# Substitutions in an antibody against a MORN repeat-containing protein

The target, a MORN repeat-containing protein from Actinomycetes: MRTRARVGIVAAMATVLVGATSTAAYADYYTSGCRNAYNDSGGLDCWVMFWKDGIALGGGEFHAYGEHLFAYDSWADGRGVYVGATWWEGSYKHSNGFKLTSGANTSRTLDLGNIPEGTSVTFTSCQTDDGALLNCRTQTARA

The starting antibody Fv, numbered sequentially along each chain: VH: QVQLVQSGAEVKKPGSSVKVSCKASGYTFTSFAMHWVRQAPGQGLEWIGYIVPSSGKTEYNQKFKDKATITADESTNTAYMELSSLRSEDTAVYYCARLTESSAYWGQGTLVTVSS VL: DIQMTQSPSTLSASVGDRVTITCSASSSLPGIHWYQQKPGKAPKLLIYTTDNLGSGVPARFSGSGSGTEFTLTISSLQPDDFATYYCHQFLILPYTFGQGTKVEVK

Co-folded model of the target and the binder:
Amino acid sequence: MRTRARVGIVAAMATVLVGATSTAAYADYYTSGCRNAYNDSGGLDCWVMFWKDGIALGGGEFHAYGEHLFAYDSWADGRGVYVGATWWEGSYKHSNGFKLTSGANTSRTLDLGNIPEGTSVTFTSCQTDDGALLNCRTQTARA
Amino acid sequence: QVQLVQSGAEVKKPGSSVKVSCKASGYTFTSFAMHWVRQAPGQGLEWIGYIVPSSGKTEYNQKFKDKATITADESTNTAYMELSSLRSEDTAVYYCARLTESSAYWGQGTLVTVSS
Amino acid sequence: DIQMTQSPSTLSASVGDRVTITCSASSSLPGIHWYQQKPGKAPKLLIYTTDNLGSGVPARFSGSGSGTEFTLTISSLQPDDFATYYCHQFLILPYTFGQGTKVEVK
Repeated sequence: MRTRARVGIVAAMATVLVGATSTAAYADYYTSGCRNAYNDSGGLDCWVMFWKDGIALGGGEFHAYGEHLFAYDSWADGRGVYVGATWWEGSYKHSNGFKLTSGANTSRTLDLGNIPEGTSVTFTSCQTDDGALLNCRTQTARA
Repeated sequence: QVQLVQSGAEVKKPGSSVKVSCKASGYTFTSFAMHWVRQAPGQGLEWIGYIVPSSGKTEYNQKFKDKATITADESTNTAYMELSSLRSEDTAVYYCARLTESSAYWGQGTLVTVSS
Repeated sequence: DIQMTQSPSTLSASVGDRVTITCSASSSLPGIHWYQQKPGKAPKLLIYTTDNLGSGVPARFSGSGSGTEFTLTISSLQPDDFATYYCHQFLILPYTFGQGTKVEVK
């Protein structure tokens, strides 16, 4: 693979690993929050969104109704988004998540399966860069 | 205080082109994308595209990709949108806007009328 | 493209009425914005990210919703509120607006 982005980032160091992405889109800031779920059975939906230059780069959500993770990637500059969830059912820890790296203007949903009502869910979203997770933000959701 | 001042109304013949300007003041021009939005007479709002002035990065609504060209001049804090091969259905008010997750500043709009 | 569908398209109301406008998105969104527009004027941001008031926006305006369903509420309509209202998604390219809801004098 011989993209000009790699050439442009000849800074030659670890940044050669970026290869890429001439204009790496690190977020300037993030926004996040939680709201009572639309079908309010005690669920709490949460989100994280990453921003640069007033433009959404991507982010993700946990939806209590239907127990889904949802991720968005809105920026064409080679960064992706990670979303993940961790919760306990009795003594068993469950963890599931995914990276969305399919390119700009894409989205994906992951069905987490049935999570007992009222369960605390640790929701995490990060930016990705060549598989590495960075700028991770965590929210406490509820199924 | 943020202001976006657009060039004046234009009357154009079919087949010609027009270049609308949007001069920004009151903020760091290079730190935010500048958007273009159109509104045909009696119609709703349609997003055309944006430019990030510092990098020149643009994104376009596919509907307008062969119609509009968005540029920016950092030295004058001015964004431009050129519309080519004008047709009567291109008659609309064209707005520039600085949009973020929590704020929006709009130009006053530029009416472009395309008629024989 | 994410379609944003508003209901109703036109609403007749009197000063003092409670007004509710809905916006339905063709896929889930973390939040949406609401704009107000009066004839001959540029749009004005009323609500950002579903339920946050824009700068200088009176407290009679509020927003709610999640997923694909969002609402704008005016608790007690004032003369200044007769206008057209648009929902807007600012996440997935191309960014899209609802078709608009005109609130007019009954």

Every structure and outcome here was computed rather than measured.

## Heavy-chain Y50→E and E101→V

Heavy-chain Y50 rested against target I55, while heavy-chain E101 hydrogen-bonded to target Y29 and touched target T31 and W51. The predicted effect on binding was strongly unfavorable, so the starting design remained the parent sequence. The mutant could not be placed reliably on the target. Losing an aromatic contact, a hydrogen bond or both may have been responsible.

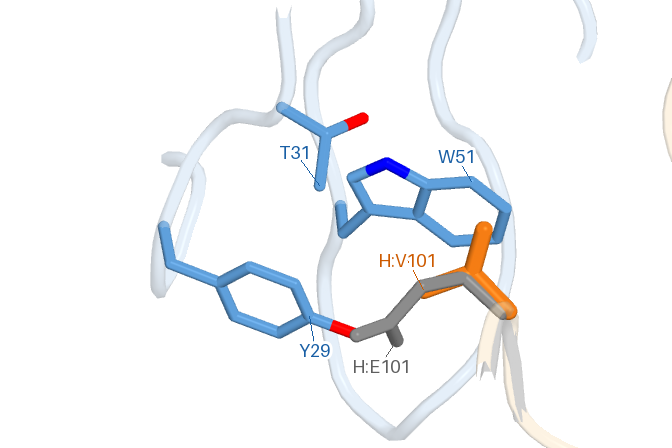
Heavy-chain E101→V overlaid on the parent pose, with the old side chain gray, the new one orange, and target Y29, T31 and W51 blue. In every panel, a dashed line is a polar contact in that particular model; the description keeps to bonds found in a majority of the models.

## Heavy-chain E59→Y and E101→L

Heavy-chain E59 only grazed target A76, whereas heavy-chain E101 held the hydrogen bond to target Y29. The binding prediction was a large loss, again without a trustworthy pose. Both mutants so far had made position 101 hydrophobic, suggesting that its polar group mattered, though neither tested this alone.

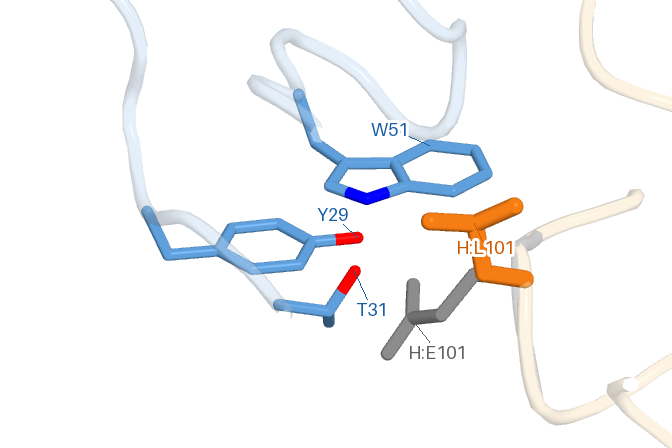
Heavy-chain E101→L overlaid on the parent pose, beside target Y29, T31 and W51.

## Light-chain G31→F and L91→I

Light-chain G31 had no consistent contact. Light-chain L91 lay against target M49 and Y72, with a backbone hydrogen bond to target S74. Predicted affinity stood above that of the parent sequence, and both substitutions were carried forward.

Light-chain I91 kept the same contacts, while light-chain F31 reached target W47, M49 and W51. Covering this hydrophobic patch with a ring, where glycine offered no side chain, was a plausible source of the gain.

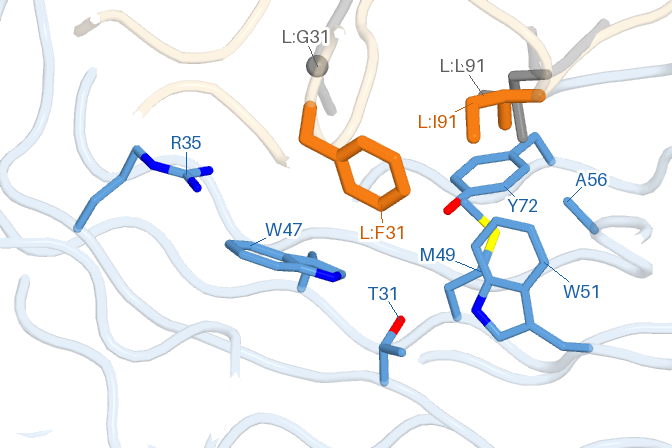
Light-chain G31→F and L91→I with target W47, M49, W51 and Y72.

## Light-chain D51→K and I91→L

Light-chain D51 formed a salt bridge with target R35 and a hydrogen bond to target T3. Light-chain I91 contacted target M49, Y72 and S74. The computed effect on binding was essentially neutral, and neither substitution was kept.

The lysine found no steady partner, while leucine preserved isoleucine's contacts. New packing elsewhere, against target G54 and N105, may have offset the lost salt bridge.

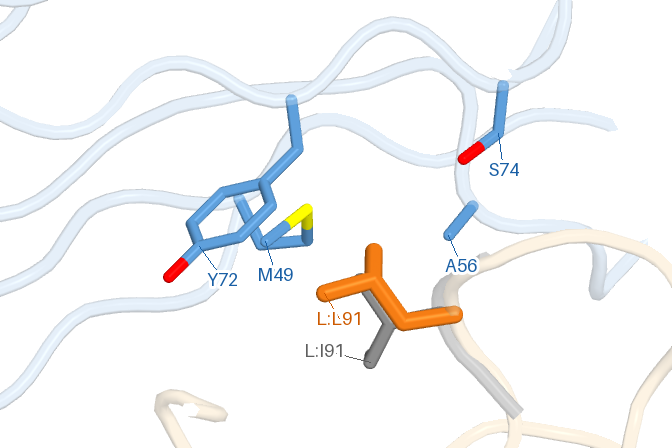
Light-chain I91→L with target M49, A56, Y72 and S74.

## Heavy-chain Y50→V and light-chain P30→W

Heavy-chain Y50 touched target I55, and light-chain P30 nestled among target W47, M49, E61 and Y72. The prediction was a loss of binding.

The pose shifted, bringing the valine and several other antibody residues against target W75. The new tryptophan retained only target W47 and E61, and light-chain S28 left target F70. Tryptophan may have been too bulky for proline's place.

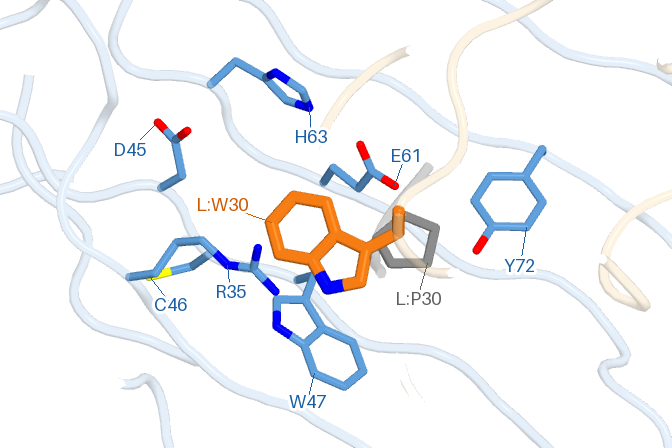
Light-chain P30→W with target W47, E61 and Y72.

## Heavy-chain A33→F and light-chain T50→R

Heavy-chain A33 shared a backbone-to-backbone hydrogen bond with target D53 and touched target I55. Light-chain T50 brushed target R35. Modelled affinity fell far below that of the parent sequence, and no reliable pose emerged. Phenylalanine may have crowded the close backbone pairing, or the new arginine may have repelled target R35.

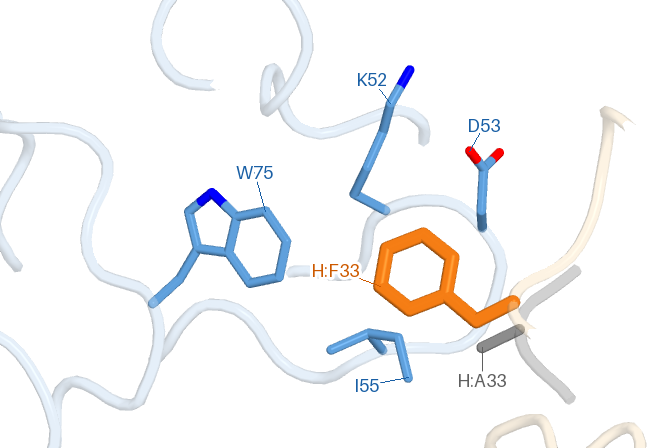
Heavy-chain A33→F with target K52, D53, I55 and W75.

## Heavy-chain E101→D and light-chain I92→M

Heavy-chain E101 contacted target Y29, T31 and W51, and light-chain I92 leaned on target Y72. The predicted effect on binding was favorable, and this mutant became the parent sequence.

Aspartate kept glutamate's charge, packing and hydrogen bond to target Y29. Methionine, longer and more flexible than isoleucine, added target N105 and T106. That wider reach may have helped, although the shorter acid could also have contributed.

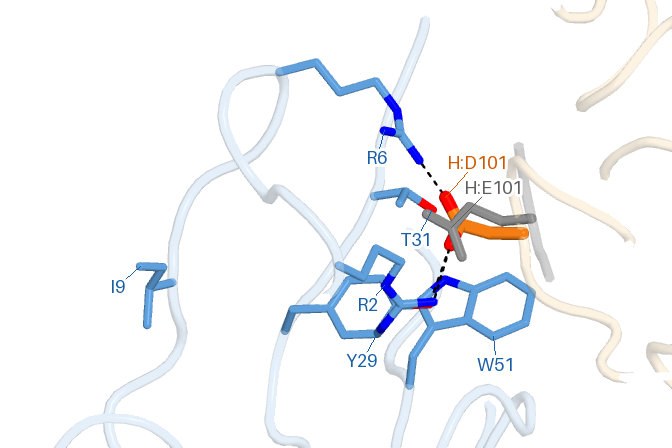
Heavy-chain E101→D with target Y29, T31 and W51.

## Heavy-chain A33→V and L99→M

Heavy-chain A33 sat against target D53 and I55, while heavy-chain L99 scarcely reached target G54. The binding prediction was about unchanged, so the parent sequence stayed.

Valine preserved the backbone hydrogen bond and methionine remained peripheral, though heavy-chain V52 lost contact with target D53. Position 33 apparently had room for a modestly larger side chain.

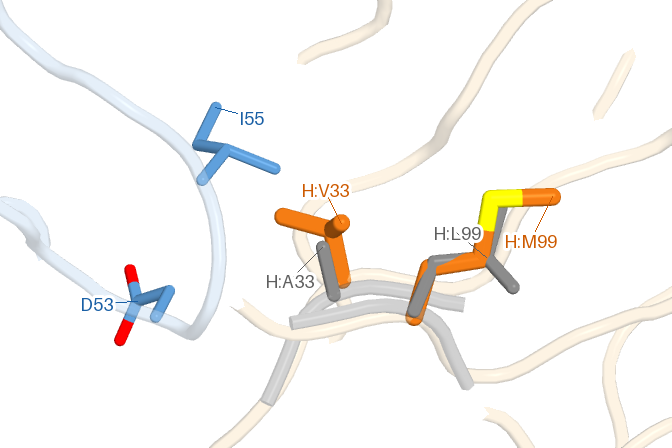
Heavy-chain A33→V and L99→M with target D53 and I55.

## Heavy-chain V52→I and light-chain Y95→R

Heavy-chain V52 rested on target D53, and light-chain Y95 skimmed target I55. Expected affinity stood roughly level with that of the parent sequence, which was retained.

Isoleucine added target W75, arginine only brushed target I55 and A56, and light-chain T49 lost target W47. These small changes may have cancelled out.

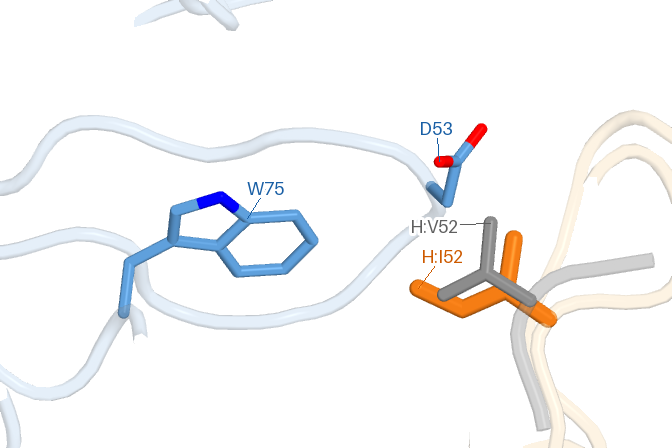
Heavy-chain V52→I with target D53 and W75.

## Light-chain L29→K and L93→E

Light-chain L29 lightly touched target E61 and Y72, and light-chain L93 hydrogen-bonded through its backbone to target N105. The modelled effect on binding was negligible, and neither substitution was adopted. Both new residues kept the same contacts, probably tolerating charge because neither side chain was tightly packed against the target.

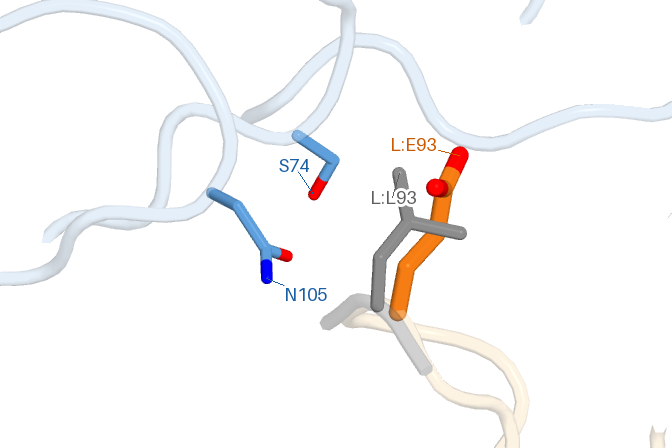
Light-chain L93→E with target S74 and N105.

## Heavy-chain S31→Y and T100→W

Heavy-chain S31 grazed target D53, and heavy-chain T100 lay against target G54. The binding prediction showed no real change, leaving the parent sequence in place.

Tyrosine made only glancing contacts. Tryptophan added packing with target Y29 and W51, but heavy-chain D101 lost its hydrogen bond to target Y29. The larger ring seemed to trade one interaction for another.

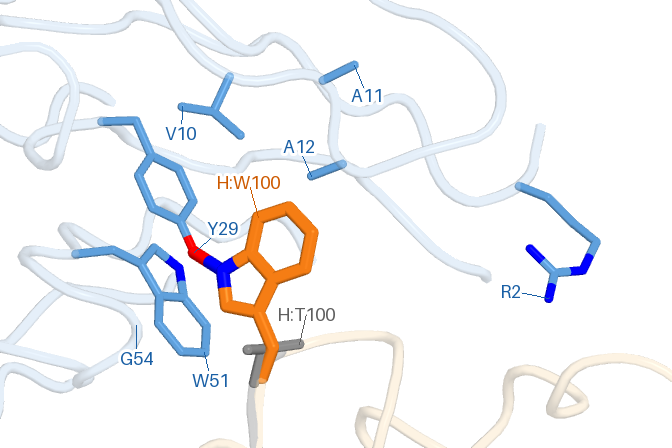
Heavy-chain T100→W with target Y29, W51 and G54.

## Heavy-chain T30→R and light-chain P30→R

Heavy-chain T30 just reached target D53, while light-chain P30 contacted target W47, M49, E61 and Y72. Predicted affinity dropped far below that of the parent sequence.

The heavy-chain arginine merely brushed target A25. The light-chain arginine gained a salt bridge with target E61 but lost target Y72, and other light-chain residues lost target F70 and W47. As with tryptophan here, disturbing the packing around proline may have outweighed anything gained.

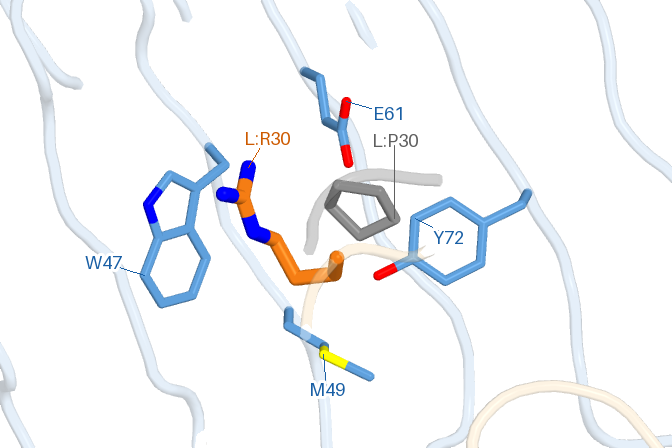
Light-chain P30→R with target W47, M49, E61 and Y72.

## Heavy-chain L99→I and light-chain L93→N

Heavy-chain L99 skimmed target G54, and light-chain L93 made its backbone hydrogen bond to target N105. The computed effect on binding was favorable, and both substitutions joined the parent sequence.

Both positions kept their contacts, while light-chain P30, F31 and T49 lost their packing against target W47. The contacts did not explain this gain.

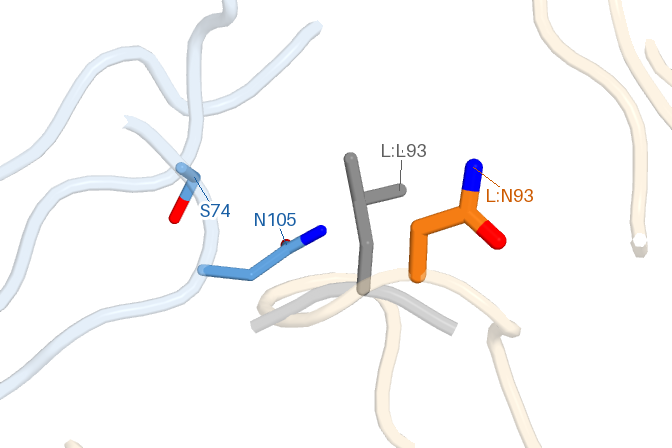
Light-chain L93→N with target S74 and N105.

## Light-chain N52→W and M92→Q

Light-chain N52 hydrogen-bonded to target R6, and light-chain M92 lay along target N105 and T106. The binding prediction was a loss.

In a shifted pose, tryptophan met target R2 instead, and glutamine hydrogen-bonded to the backbone of target D73 and T106. Light-chain F31 lost target M49. The new hydrogen bonds apparently did not make up for the interactions given up.

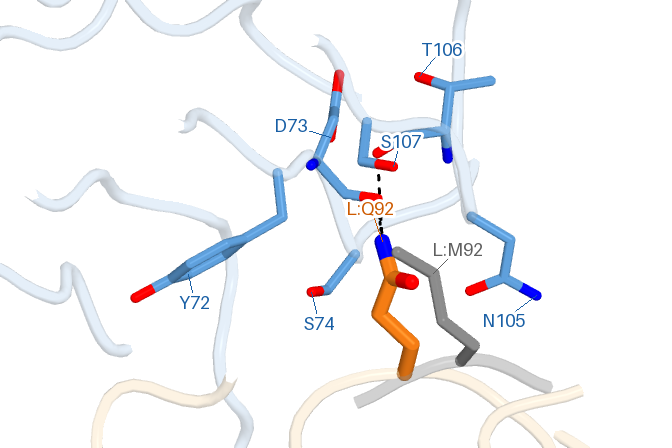
Light-chain M92→Q with target D73, N105 and T106.

## Heavy-chain T100→D and light-chain M92→I

Heavy-chain T100 now only grazed target G54, while light-chain M92 touched target N105 and T106. Expected affinity stood below that of the parent sequence.

Aspartate packed against target G54, and isoleucine kept only target N105. Methionine's lost reach may have mattered, as may the cost of bringing a charge against the target without a partner.

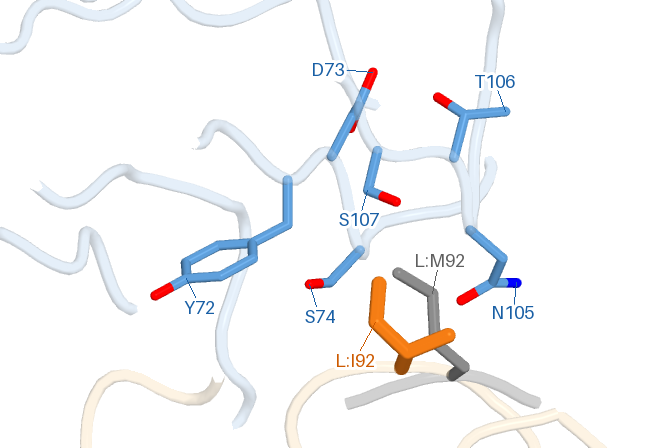
Light-chain M92→I with target Y72, N105 and T106.

## The final design

The best design carried heavy-chain L99→I and E101→D with light-chain G31→F, L91→I, I92→M and L93→N. Its predicted binding was far better than the starting design's, and its interface was modelled with confidence.

Its sequence: VH: QVQLVQSGAEVKKPGSSVKVSCKASGYTFTSFAMHWVRQAPGQGLEWIGYIVPSSGKTEYNQKFKDKATITADESTNTAYMELSSLRSEDTAVYYCARITDSSAYWGQGTLVTVSS VL: DIQMTQSPSTLSASVGDRVTITCSASSSLPFIHWYQQKPGKAPKLLIYTTDNLGSGVPARFSGSGSGTEFTLTISSLQPDDFATYYCHQFIMNPYTFGQGTKVEVK

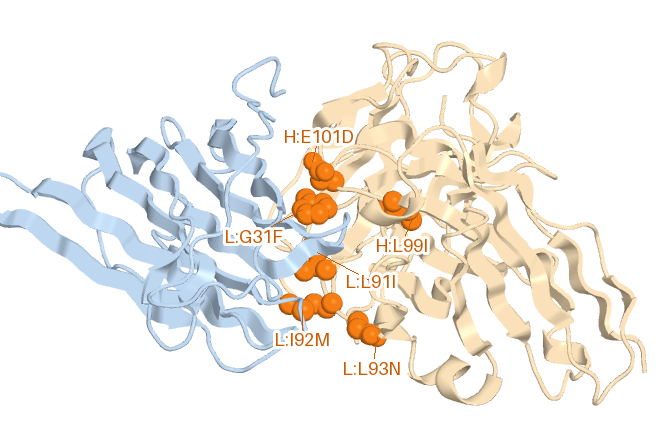
The final complex, with the target pale blue, the antibody pale orange and the substituted side chains as orange spheres.

## What this target wants from a binder

The predictions favored hydrophobic light-chain packing: aromatic F31 and F90 over the patch around target M49 and W51, compact P30 and I91 against target Y72, and flexible M92 along target N105 and T106.

They also favored an acid at heavy-chain 101, hydrogen-bonded to target Y29, and a small residue at heavy-chain 33, pairing with the backbone of target D53 while heavy-chain Y50 covered target I55. Light-chain D51 paired with target R6 and R35, though an earlier charge reversal there was tolerated, and light-chain N52 hydrogen-bonded to target R6. Light-chain 93 bonded through its backbone and accepted varied side chains.

Because substitutions came in pairs, individual preferences remain inferences. The predictions argued against hydrophobic residues at heavy-chain 101, bulk at heavy-chain 33 or light-chain 30, and replacing heavy-chain Y50 or light-chain M92. An extra salt bridge or hydrogen bond was not enough when the surrounding packing suffered.